# Substitutions in an antibody Fv directed at a fungal arsenate reductase

The target is an arsenate reductase from the Mortierellaceae, or possibly one domain of that protein. The site is a largely helical surface bordered by loops, and the binder is an antibody Fv with a heavy and a light chain. All structures here are computed, and every stated effect on binding comes from a calculated interface score rather than a measurement.

Target sequence: MKPPMITIYHNPRSAVSREALRLLKQASTHQVFRVDLVQNITESPTAAQVTAICGYLGKGVPERGARMLLVPEARMAHTVAQAIEAIQADPTFLKKPLLVNWVQSRAVIADPPYIVKDFVKGVGLKAGNQ

Starting design: VH: DVQLQESGPSLVKPSQTLSLTCSVTGDSVTSDAWSWIRKFPGNRLEYMGYVSRSGRTNYNPSLKSRISITRDTSKNQYYLDLNSVTTEDTATYYCANFYLDYWGQGTLVTVSA VL: DIVLTQSPATLSVTPGNSVSLSCRASQSVLNLLHWYQQKSHESPRLLIKYASERLSGIPSRFRGRGRGTRFRLSINSVETEDFGMYFCQQRFDFPRTFGGGTKLEIK

Co-folded model of the target and the binder:
């Protein structure tokens, strides 16, 4: 069985994103989970992944998640479908750093970076252990 | 009101590069992503690719390294280059915005020796 | 690639009657399914975006429905200007793909 994985959509030119990645990697040395680092724009989330992330970010209100997912330059996108197409039109519209726990169906924009610490609580703890 | 107009040759010989221009009026070429689409004889439509607002491109894998889409912001134009054409590339070529709510009138390009 | 299968290939109708055109996707495209009309010697014209949203200036007799893999375009009381080709298109995954089209012709 593979350890759980947390995906980070990372902007290496952002100090906030670099600190979020550092905190995430630090947590992964103490907890059993993998870090899936996405920093190549050709590895943007798929349409199915954007759909899921919008649900996760919006806490069941996908249109709220769609607005949270996008940089201000793309704020005209209000629906999940519009967010999917906005990111297709320009992958830099994806707000970063974005953390996704696919197994737990959770996502967060890790700005400020200390949000990473809260996001990783309980992730990768051993089955049957404290 | 956005208007798009294709221009370029109507006849291209096999193995040559098909080069088309799309002139955009009523909007800036940097304010949207811009597409090329073609319609083959027999009414089959193929989405060829686009250039994003940031200038990055995404091409249909069926065209692989033969296709190039570029733009010139000073002329408010974008371009299609399709190299190494064959008779199978005979089609009506359309420029359009990314959302395909604005289309050019189309230009028939015949590839023939 | 996501394959869109349109049916029927040809639909003959007497003006005044209503028709329904089908588009089926090989996988879910949510509501990222769009409908185009193309008349002879014209460019495609976007009629319906996001499965059900009519563009400005499109007559209300055109109605789109569907989500996921099954979509329909209805034309209530077909008028003579409605004859031509109809294509569905998905924008869910790249490359974007079109259906093979339905020809709407006079009976």
């Amino acid at each position: 069985m593979k350890p759980p994985m947390i995906t980070i959509y990372h902007n290496p030119r952002s100090a906030v994103s670099r600190e979020a990645l550092r905190l995430l990697k630090q947590a992964s040395t103490h907890q059993v989970f993998r870090v899936d680092l996405v920093q190549n724009i050709t590895e943007s989330p798929t349409a199915a992944q954007v759909t899921a992330i919008c649900g996760y970010l919006g806490k069941g209100v996908p249109e709220r998640g769609a607005r949270m997912l996008l940089v201000p330059e793309a704020r005209m996108a209000h629906t999940v479908a519009q967010a999917i197409e906005a990111i297709q039109a320009d992958p830099t519209f994806l707000k970063k750093p974005l953390l996704v726990n696919w197994v737990q169906s959770r996502a967060v924009i890790a700005d400020p970076p200390y949000i990473v610490k809260d996001f990783v609580k309980g992730v990768g703890l051993k089955a049957g252990n404290q | 009101d956005v208007q798009l107009q294709e221009s370029g040759p109507s006849l291209v010989k096999p193995s040559q590069t098909l080069s088309l221009t799309c002139s955009v009026t009523g909007d800036s070429v940097t304010s949207d992503a811009w597409s090329w689409i073609r319609k083959f004889p027999g009414n089959r439509l193929e989405y060829m690719g686009y250039v994003s607002r940031s200038g990055r491109t995404n091409y249909n894998p069926s065209l692989k390294s033969r296709i190039s889409i570029t733009r010139d912001t000073s002329k408010n134009q974008y371009y299609l280059d399709l190299n190494s054409v064959t008779t199978e590339d005979t089609a009506t070529y359309y420029c359009a915005n990314f959302y395909l709510d604005y289309w050019g009138q189309g230009t028939l390009v015949t590839v023939s020796a | 690639d996501i394959v869109l299968t349109q049916s029927p290939a040809t639909l003959s109708v007497t003006p005044g009657n209503s028709v329904s055109l089908s588009c089926r996707a090989s996988q879910s495209v949510l509501n990222l399914l769009h409908w185009y009309q193309q008349k002879s010697h014209e460019s495609p014209r976007l009629l319906i975006k996001y499965a059900s949203e009519r563009l400005s200036g499109i007559p209300s007799r055109f109605r789109g429905r569907g989500r996921g893999t099954r979509f329909r375009l209805s034309i209530n009381s077909v008028e003579t200007e409605d004859f031509g080709m109809y294509f569905c298109q998905q924008r869910f995954d790249f490359p974007r793909t079109f259906g093979g089209g339905t020809k709407l012709e006079i009976k």

Residues are numbered sequentially along each chain, not by an antibody convention. Binder residues are marked heavy or light, and all others belong to the target. The site centres on a stretch that includes Ala81, Gln82, Ile84, Glu85, Gln88 and Ala89, continuing through Asp90 to Pro91, Thr92 and Phe93. It is flanked by helical Ala47, Ala48 and Thr51 and by the loop residues Ile41 and Thr42.

Each variant is compared with the baseline, the best design up to that point, which is initially the starting design.

## Light Leu32 to Gly

Replacing light Leu32, in CDR-L1, with Gly leaves predicted binding about the same. The leucine rests against Ala81, Ile84 and Glu85, whereas glycine only grazes Ala81.

Contacts also shift elsewhere. Light Leu30 moves from Thr51 to Val80, heavy Arg56 moves from Ile41 to Pro91, and light Asp93 reaches Ala47, while light Arg91 loses its backbone hydrogen bond to Gln88. The new contacts may offset the lost ones. The starting design remains the baseline.

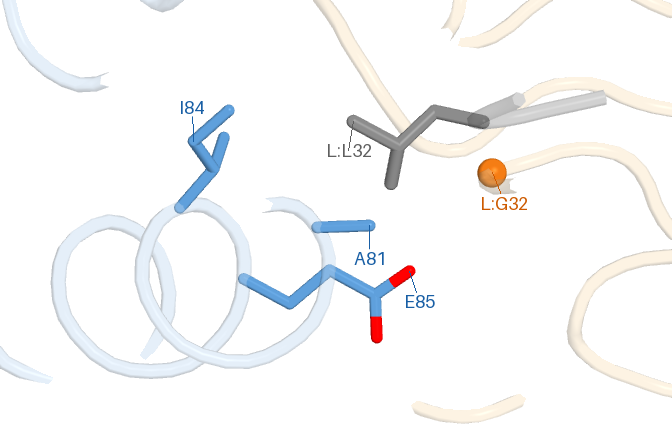
Light Leu32 to Gly beside target Ala81, Ile84 and Glu85, with the old side chain in gray, the new one in orange and target residues in blue. These views use one predicted model apiece and draw its polar contacts as dashes; some don't hold up in repeat predictions, and the text doesn't count them.

## Heavy Arg56 to Phe

With Phe in place of heavy Arg56, in CDR-H2, the modelled interaction gets stronger. Arginine lies against Ile41 alone, but the phenyl ring covers Ile41, Thr42 and Pro91. Nearby, heavy Ser54 gains hydrogen bonds to Asp90 and Thr92, although light Leu30 loses its packing against Thr51.

This largely nonpolar patch probably suits an aromatic ring better than a flexible, charged side chain, and the ring may also settle the loop where Ser54 can bond. Heavy Phe56 enters the baseline.

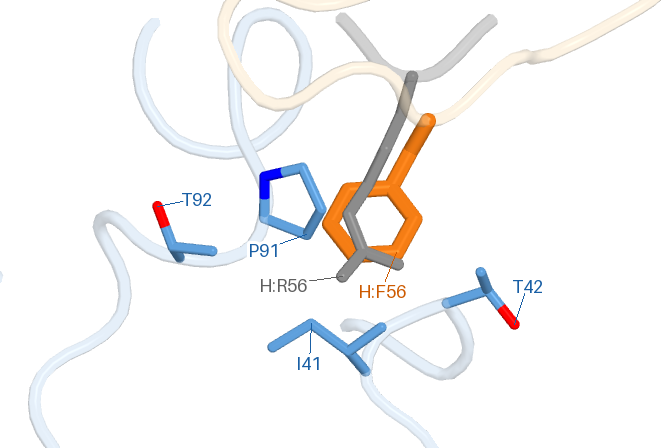
Heavy Arg56 to Phe, with target Ile41, Thr42, Pro91 and Thr92.

## Light Phe92 to His and light Phe94 to Pro

Changing light Phe92 to His and light Phe94 to Pro, both in CDR-L3, is computed to be favorable. Phe92 contacts Ala47, Ala48 and Ile84. Histidine keeps only Ala47 among these, but preserves the backbone hydrogen bond to Gln88. Light Phe94 has no consistent partner, and proline just brushes Gln88. In addition, light His34 forms a hydrogen bond to Glu85.

Since packing at light position 92 shrinks, the gain may come from the new bond or from proline restraining the loop. Neither substitution can be credited separately, and both are carried forward.

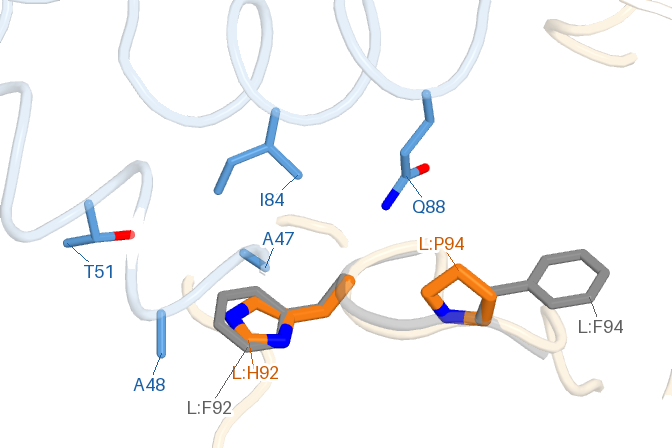
Light Phe92 to His and light Phe94 to Pro, with target Ala47, Ala48, Thr51, Ile84 and Gln88.

## Heavy Arg53 to Tyr

Substituting Tyr for heavy Arg53, in CDR-H2, is roughly neutral by the score. In the baseline, the arginine forms a salt bridge with Asp90 and leans on Phe93. Tyrosine gives up the charge pair but lies against Ala89, Asp90 and Phe93 and makes a backbone hydrogen bond to Asp90. Heavy Ser52 also gains a hydrogen bond to that aspartate.

Broader packing and neutral hydrogen bonds appear to compensate for the salt bridge. With no clear gain, the baseline keeps heavy Arg53.

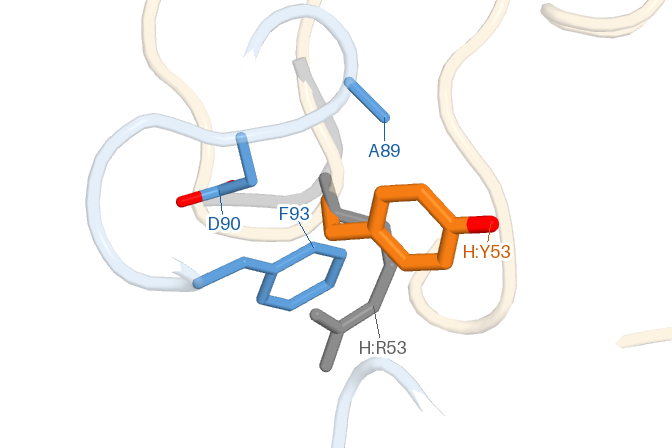
Heavy Arg53 to Tyr, with target Ala89, Asp90 and Phe93.

## Light Leu30 to Asp

When light Leu30, in CDR-L1, becomes Asp, predicted binding is stronger. The leucine makes only glancing contact with Thr51 and Ile84, and the aspartate only with Thr51.

No new bond appears, so the contacts do not explain the improvement. One possibility is that a polar side chain is better suited to a position at the rim, where leucine finds little to bury itself against. Light Asp30 joins the baseline.

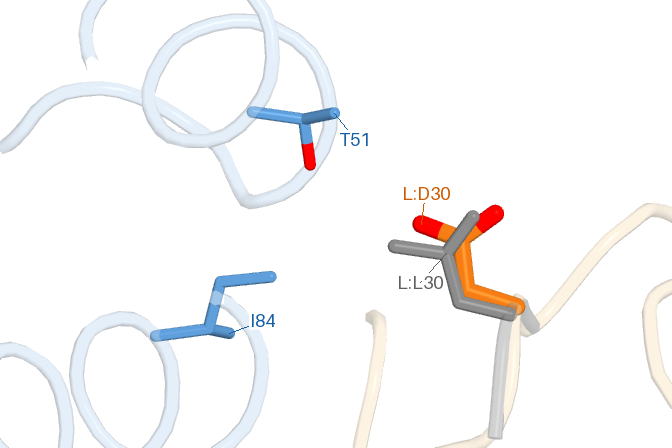
Light Leu30 to Asp, with target Thr51 and Ile84.

## Heavy Arg53 to Ile and heavy Ser54 to Thr

The variant combining heavy Arg53 to Ile with heavy Ser54 to Thr is inferior by the score. Isoleucine contacts Asp90 and Phe93 and makes a backbone hydrogen bond to Asp90, but cannot form the salt bridge. Threonine retains the serine's bonds to Asp90 and packs against it, yet loses the bond to Thr92. Heavy Ser52 again bonds to Asp90.

Loss of the salt bridge is unlikely to be the whole explanation, since tyrosine loses it without penalty. The missing Thr92 bond, or adjacent β-branched residues constraining the loop, may contribute. Neither substitution is retained.

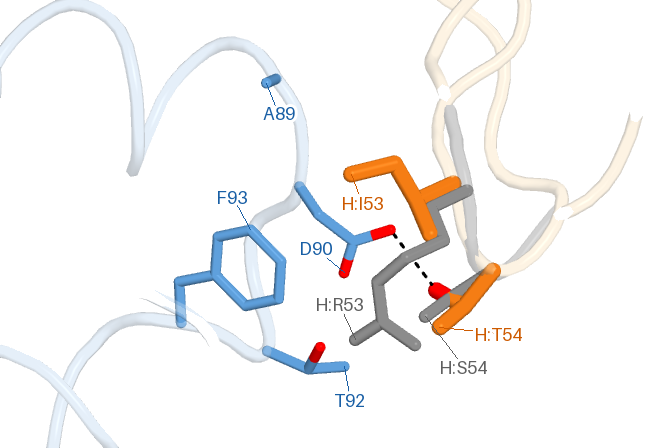
Heavy Arg53 to Ile and heavy Ser54 to Thr, with target Ala89, Asp90, Thr92 and Phe93.

## Light Tyr50 to Val

On replacing light Tyr50, in CDR-L2, with Val, the modelled interaction gets much weaker. Tyrosine lies along Ala81, Gln82 and Glu85 and hydrogen-bonds to the glutamate. Valine is too short to do more than skim Ala81, and its side chain has no polar group.

The large penalty probably reflects the loss of both ring packing and the hydrogen bond, although their shares cannot be separated. Light Tyr50 stays.

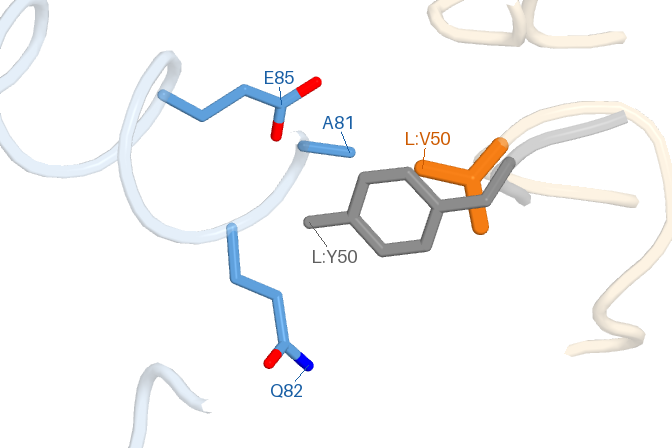
Light Tyr50 to Val, with target Ala81, Gln82 and Glu85.

## Heavy Tyr50 to Gly

The substitution of heavy Tyr50, in CDR-H2, to Gly is computed to be unfavorable. This tyrosine rests on Gln88 and hydrogen-bonds to its backbone, while glycine has no stable contact with the target. Light Pro94 now packs against Gln88, but heavy Arg53 loses its salt bridge with Asp90.

The tyrosine therefore seems both to hold Gln88 and to help position the rest of its loop. The baseline is unchanged.

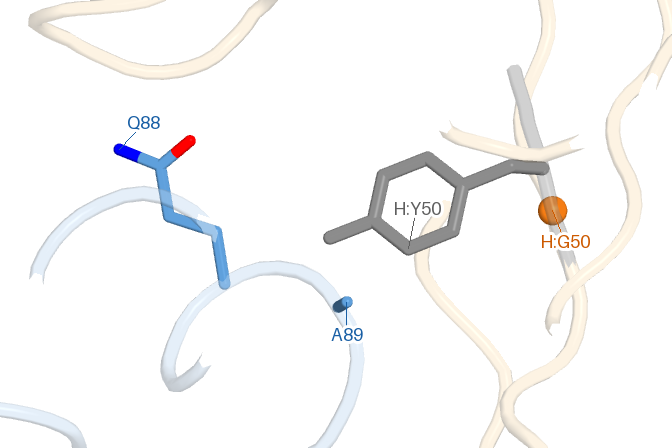
Heavy Tyr50 to Gly, with target Gln88 and Ala89.

## Heavy Phe56 to Arg and heavy Phe98 to Trp

Predicted binding is far weaker when heavy Phe56 returns to Arg and heavy Phe98, in CDR-H3, becomes Trp. Arginine touches Pro91 but no longer covers Ile41 or Thr42, and heavy Ser54 loses its bonds to Asp90. Tryptophan keeps the phenylalanine's packing on Gln88 and Ala89 and adds a hydrogen bond to the Glu85 backbone. Glu85 also gains a salt bridge with light Arg96 while losing its bond to light His34.

The reversion plausibly undoes the earlier gain at heavy position 56, but the tryptophan may share the cost. Both phenylalanines are kept.

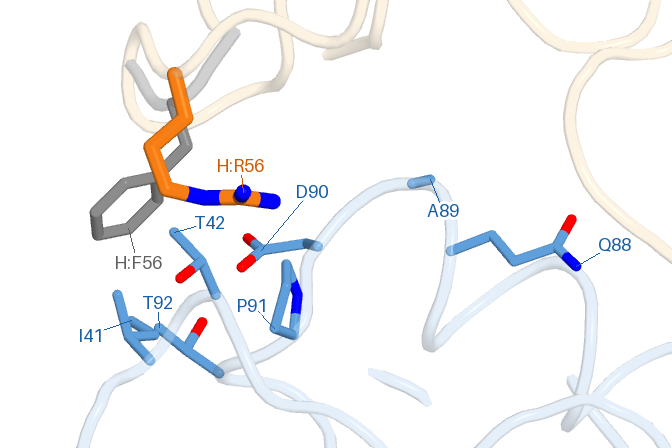
Heavy Phe56 to Arg, with target Ile41, Thr42, Asp90, Pro91 and Thr92 among the residues drawn.

## Heavy Ser52 to Thr

Changing heavy Ser52, in CDR-H2, to Thr makes the modelled interaction weaker. Serine sits against Asp90, whereas threonine contacts Ala89 and Pro91 instead. Heavy Ala33 gains packing on Ala89, and heavy Arg53 on Asp90.

These added contacts do not account for the decline. The extra methyl group may disturb the close fit of the loop around Asp90. Heavy Ser52 remains in the baseline.

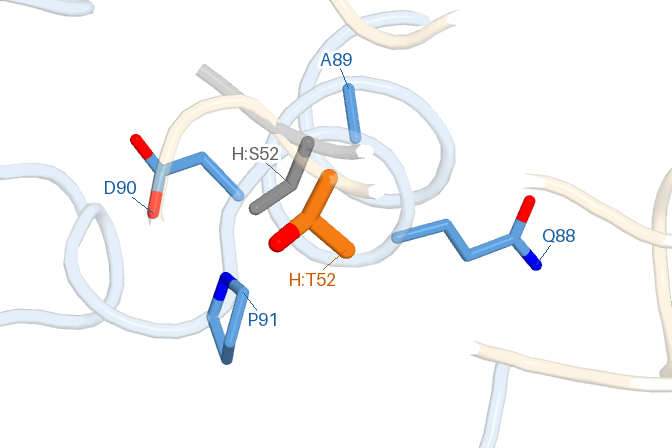
Heavy Ser52 to Thr, with target Gln88, Ala89, Asp90 and Pro91.

## Heavy Phe98 to Trp and light Arg91 to Leu

Pairing heavy Phe98 to Trp with light Arg91 to Leu, in CDR-L3, gives a variant that is markedly inferior by the score. Tryptophan again bonds to the Glu85 backbone, and it packs on Glu85 as well as Gln88 and Ala89. Leucine preserves the arginine's packing on Glu85 and its backbone bond to Gln88, but not its salt bridge with Glu85.

The surroundings reorganize. Glu85 loses light His34 and light Leu32 while gaining heavy Tyr99 and a salt bridge with light Arg96, and Gln88 exchanges packing with heavy Tyr50 for light Pro94. The replacement salt bridge apparently does not make up for the disruption. Both tryptophan variants lose the His34 bond, which suggests crowding, but tryptophan is never tested alone. The baseline stands.

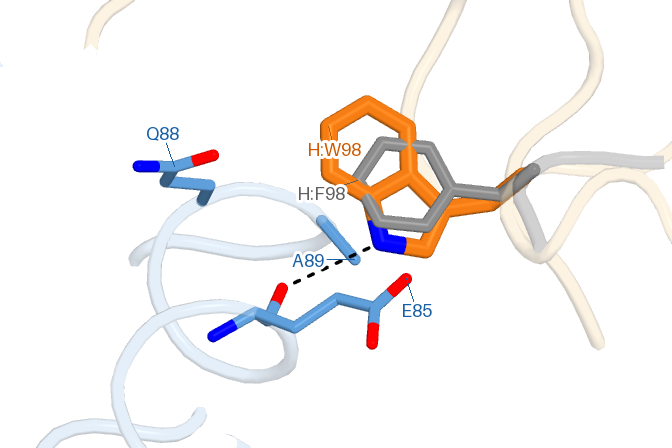
Heavy Phe98 to Trp, with target Glu85, Gln88 and Ala89.

## Light Pro94 to Ser

With light Pro94 changed to Ser, predicted binding is weaker. The proline's slight contact with Gln88 disappears, and serine finds no lasting partner. Heavy Ala33 picks up Ala89, and heavy Arg53 packs against Asp90.

So small a loss of contact hardly explains the result. Proline more likely helps by restricting the CDR-L3 backbone, next to the residues that bond to Gln88. It is retained.

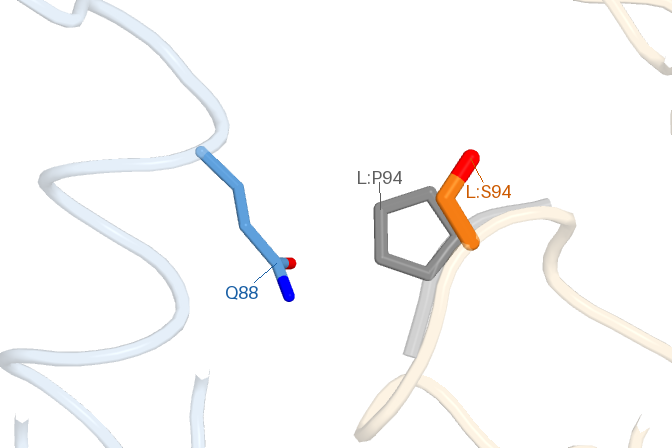
Light Pro94 to Ser, with target Gln88.

## Light Leu32 to Arg

Introducing Arg in place of light Leu32 is computed to be highly unfavorable. The leucine fits against Ala81, Ile84 and Glu85, but the arginine variant yields no reliable bound arrangement, so its contacts cannot be described.

Glycine is tolerated here in the starting design, which suggests that the difficulty lies in accommodating a long, charged side chain more than in losing leucine. The proximity of Glu85 does not rescue it, and light Leu32 stays.

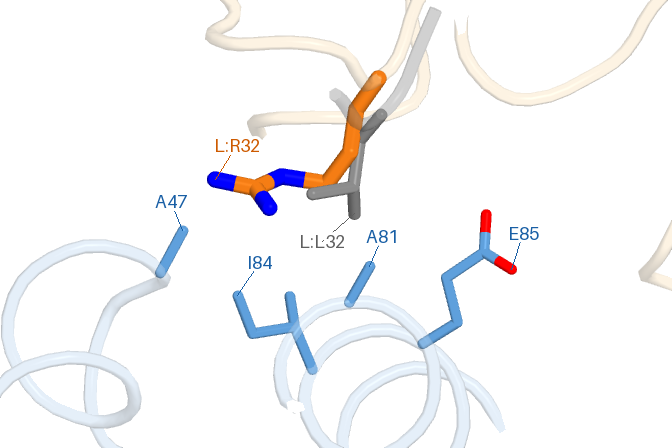
Light Leu32 to Arg, with target Ala47, Ala81, Ile84 and Glu85.

## Light Leu32 to Asp and light Tyr50 to Ser

When light Leu32 becomes Asp and light Tyr50 becomes Ser, the modelled interaction gets far weaker. The binder cannot be placed on the target with confidence. The original side chains together cover Ala81, Gln82, Ile84 and Glu85, with the tyrosine bonding to Glu85.

Aspartate would put a negative charge near that glutamate, and serine would remove a ring whose replacement by valine is already costly. Either could be responsible, and neither is adopted.

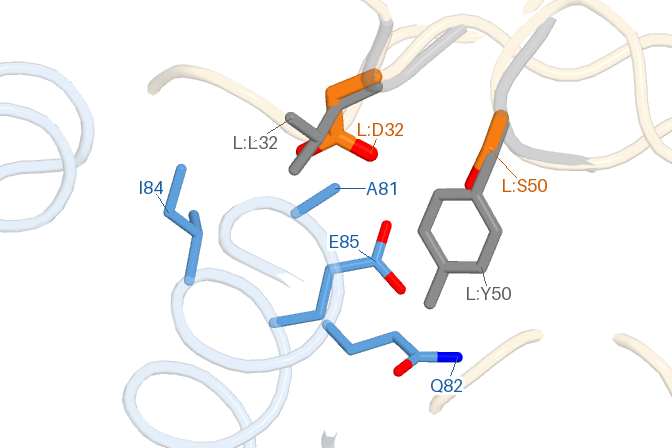
Light Leu32 to Asp and light Tyr50 to Ser, laid onto the baseline's pose, with target Ala81, Gln82, Ile84 and Glu85.

## Heavy Ser54 to Asn and light Pro94 to Val

Combining heavy Ser54 to Asn with light Pro94 to Val makes predicted binding much weaker. Asparagine still hydrogen-bonds to Asp90 and Thr92, but the serine's backbone bond to Asp90 is lost. Valine, like proline, only brushes Gln88, and heavy Ala33 gains contact with Ala89.

These modest changes do not fully explain so large a decline. The bigger asparagine may displace CDR-H2 while the loss of proline loosens CDR-L3. The baseline keeps both original residues.

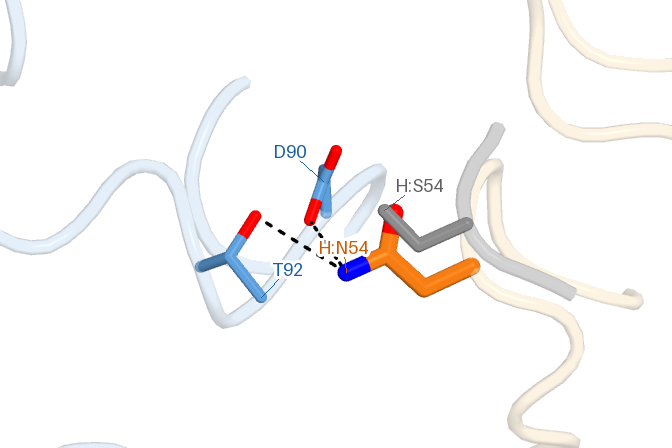
Heavy Ser54 to Asn, with target Asp90 and Thr92.

## The final design

The best design overall carries heavy Arg56 to Phe, light Leu30 to Asp, light Phe92 to His and light Phe94 to Pro. It is far superior to the starting design by the score, and its interface is predicted with confidence.

Final design: VH: DVQLQESGPSLVKPSQTLSLTCSVTGDSVTSDAWSWIRKFPGNRLEYMGYVSRSGFTNYNPSLKSRISITRDTSKNQYYLDLNSVTTEDTATYYCANFYLDYWGQGTLVTVSA VL: DIVLTQSPATLSVTPGNSVSLSCRASQSVDNLLHWYQQKSHESPRLLIKYASERLSGIPSRFRGRGRGTRFRLSINSVETEDFGMYFCQQRHDPPRTFGGGTKLEIK

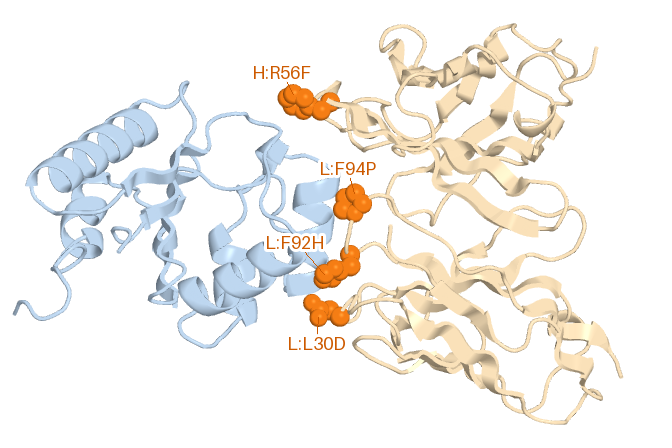
The final complex, with the target in pale blue, the binder in pale orange and the side chains that differ from the start as orange spheres.

## What the target wants from a binder

The predictions favor an interface organized around Glu85, Gln88 and Asp90. Glu85 is met by a salt bridge from light Arg91 and hydrogen bonds from light His34 and light Tyr50, whose ring also covers Ala81 and Gln82. Gln88 is held by heavy Tyr50, heavy Phe98 and backbone bonds from light Arg91 and light His92. Around Asp90, the preference is for small serines at heavy positions 52 and 54, with either Arg or Tyr at heavy position 53.

Beyond this core, the calculations favor an aromatic ring at heavy position 56 over Ile41, Thr42 and Pro91, a proline at light position 94, and Asp over Leu at light position 30. They argue against shrinking either Tyr50, placing a charge at light position 32, or enlarging heavy Ser52. Enlarging heavy Ser54 or heavy Phe98 and replacing light Arg91 also look unfavorable, though only on evidence from paired substitutions. Throughout, added contacts are no guarantee of stronger predicted binding, particularly when they displace the existing bonds to Glu85 and Asp90.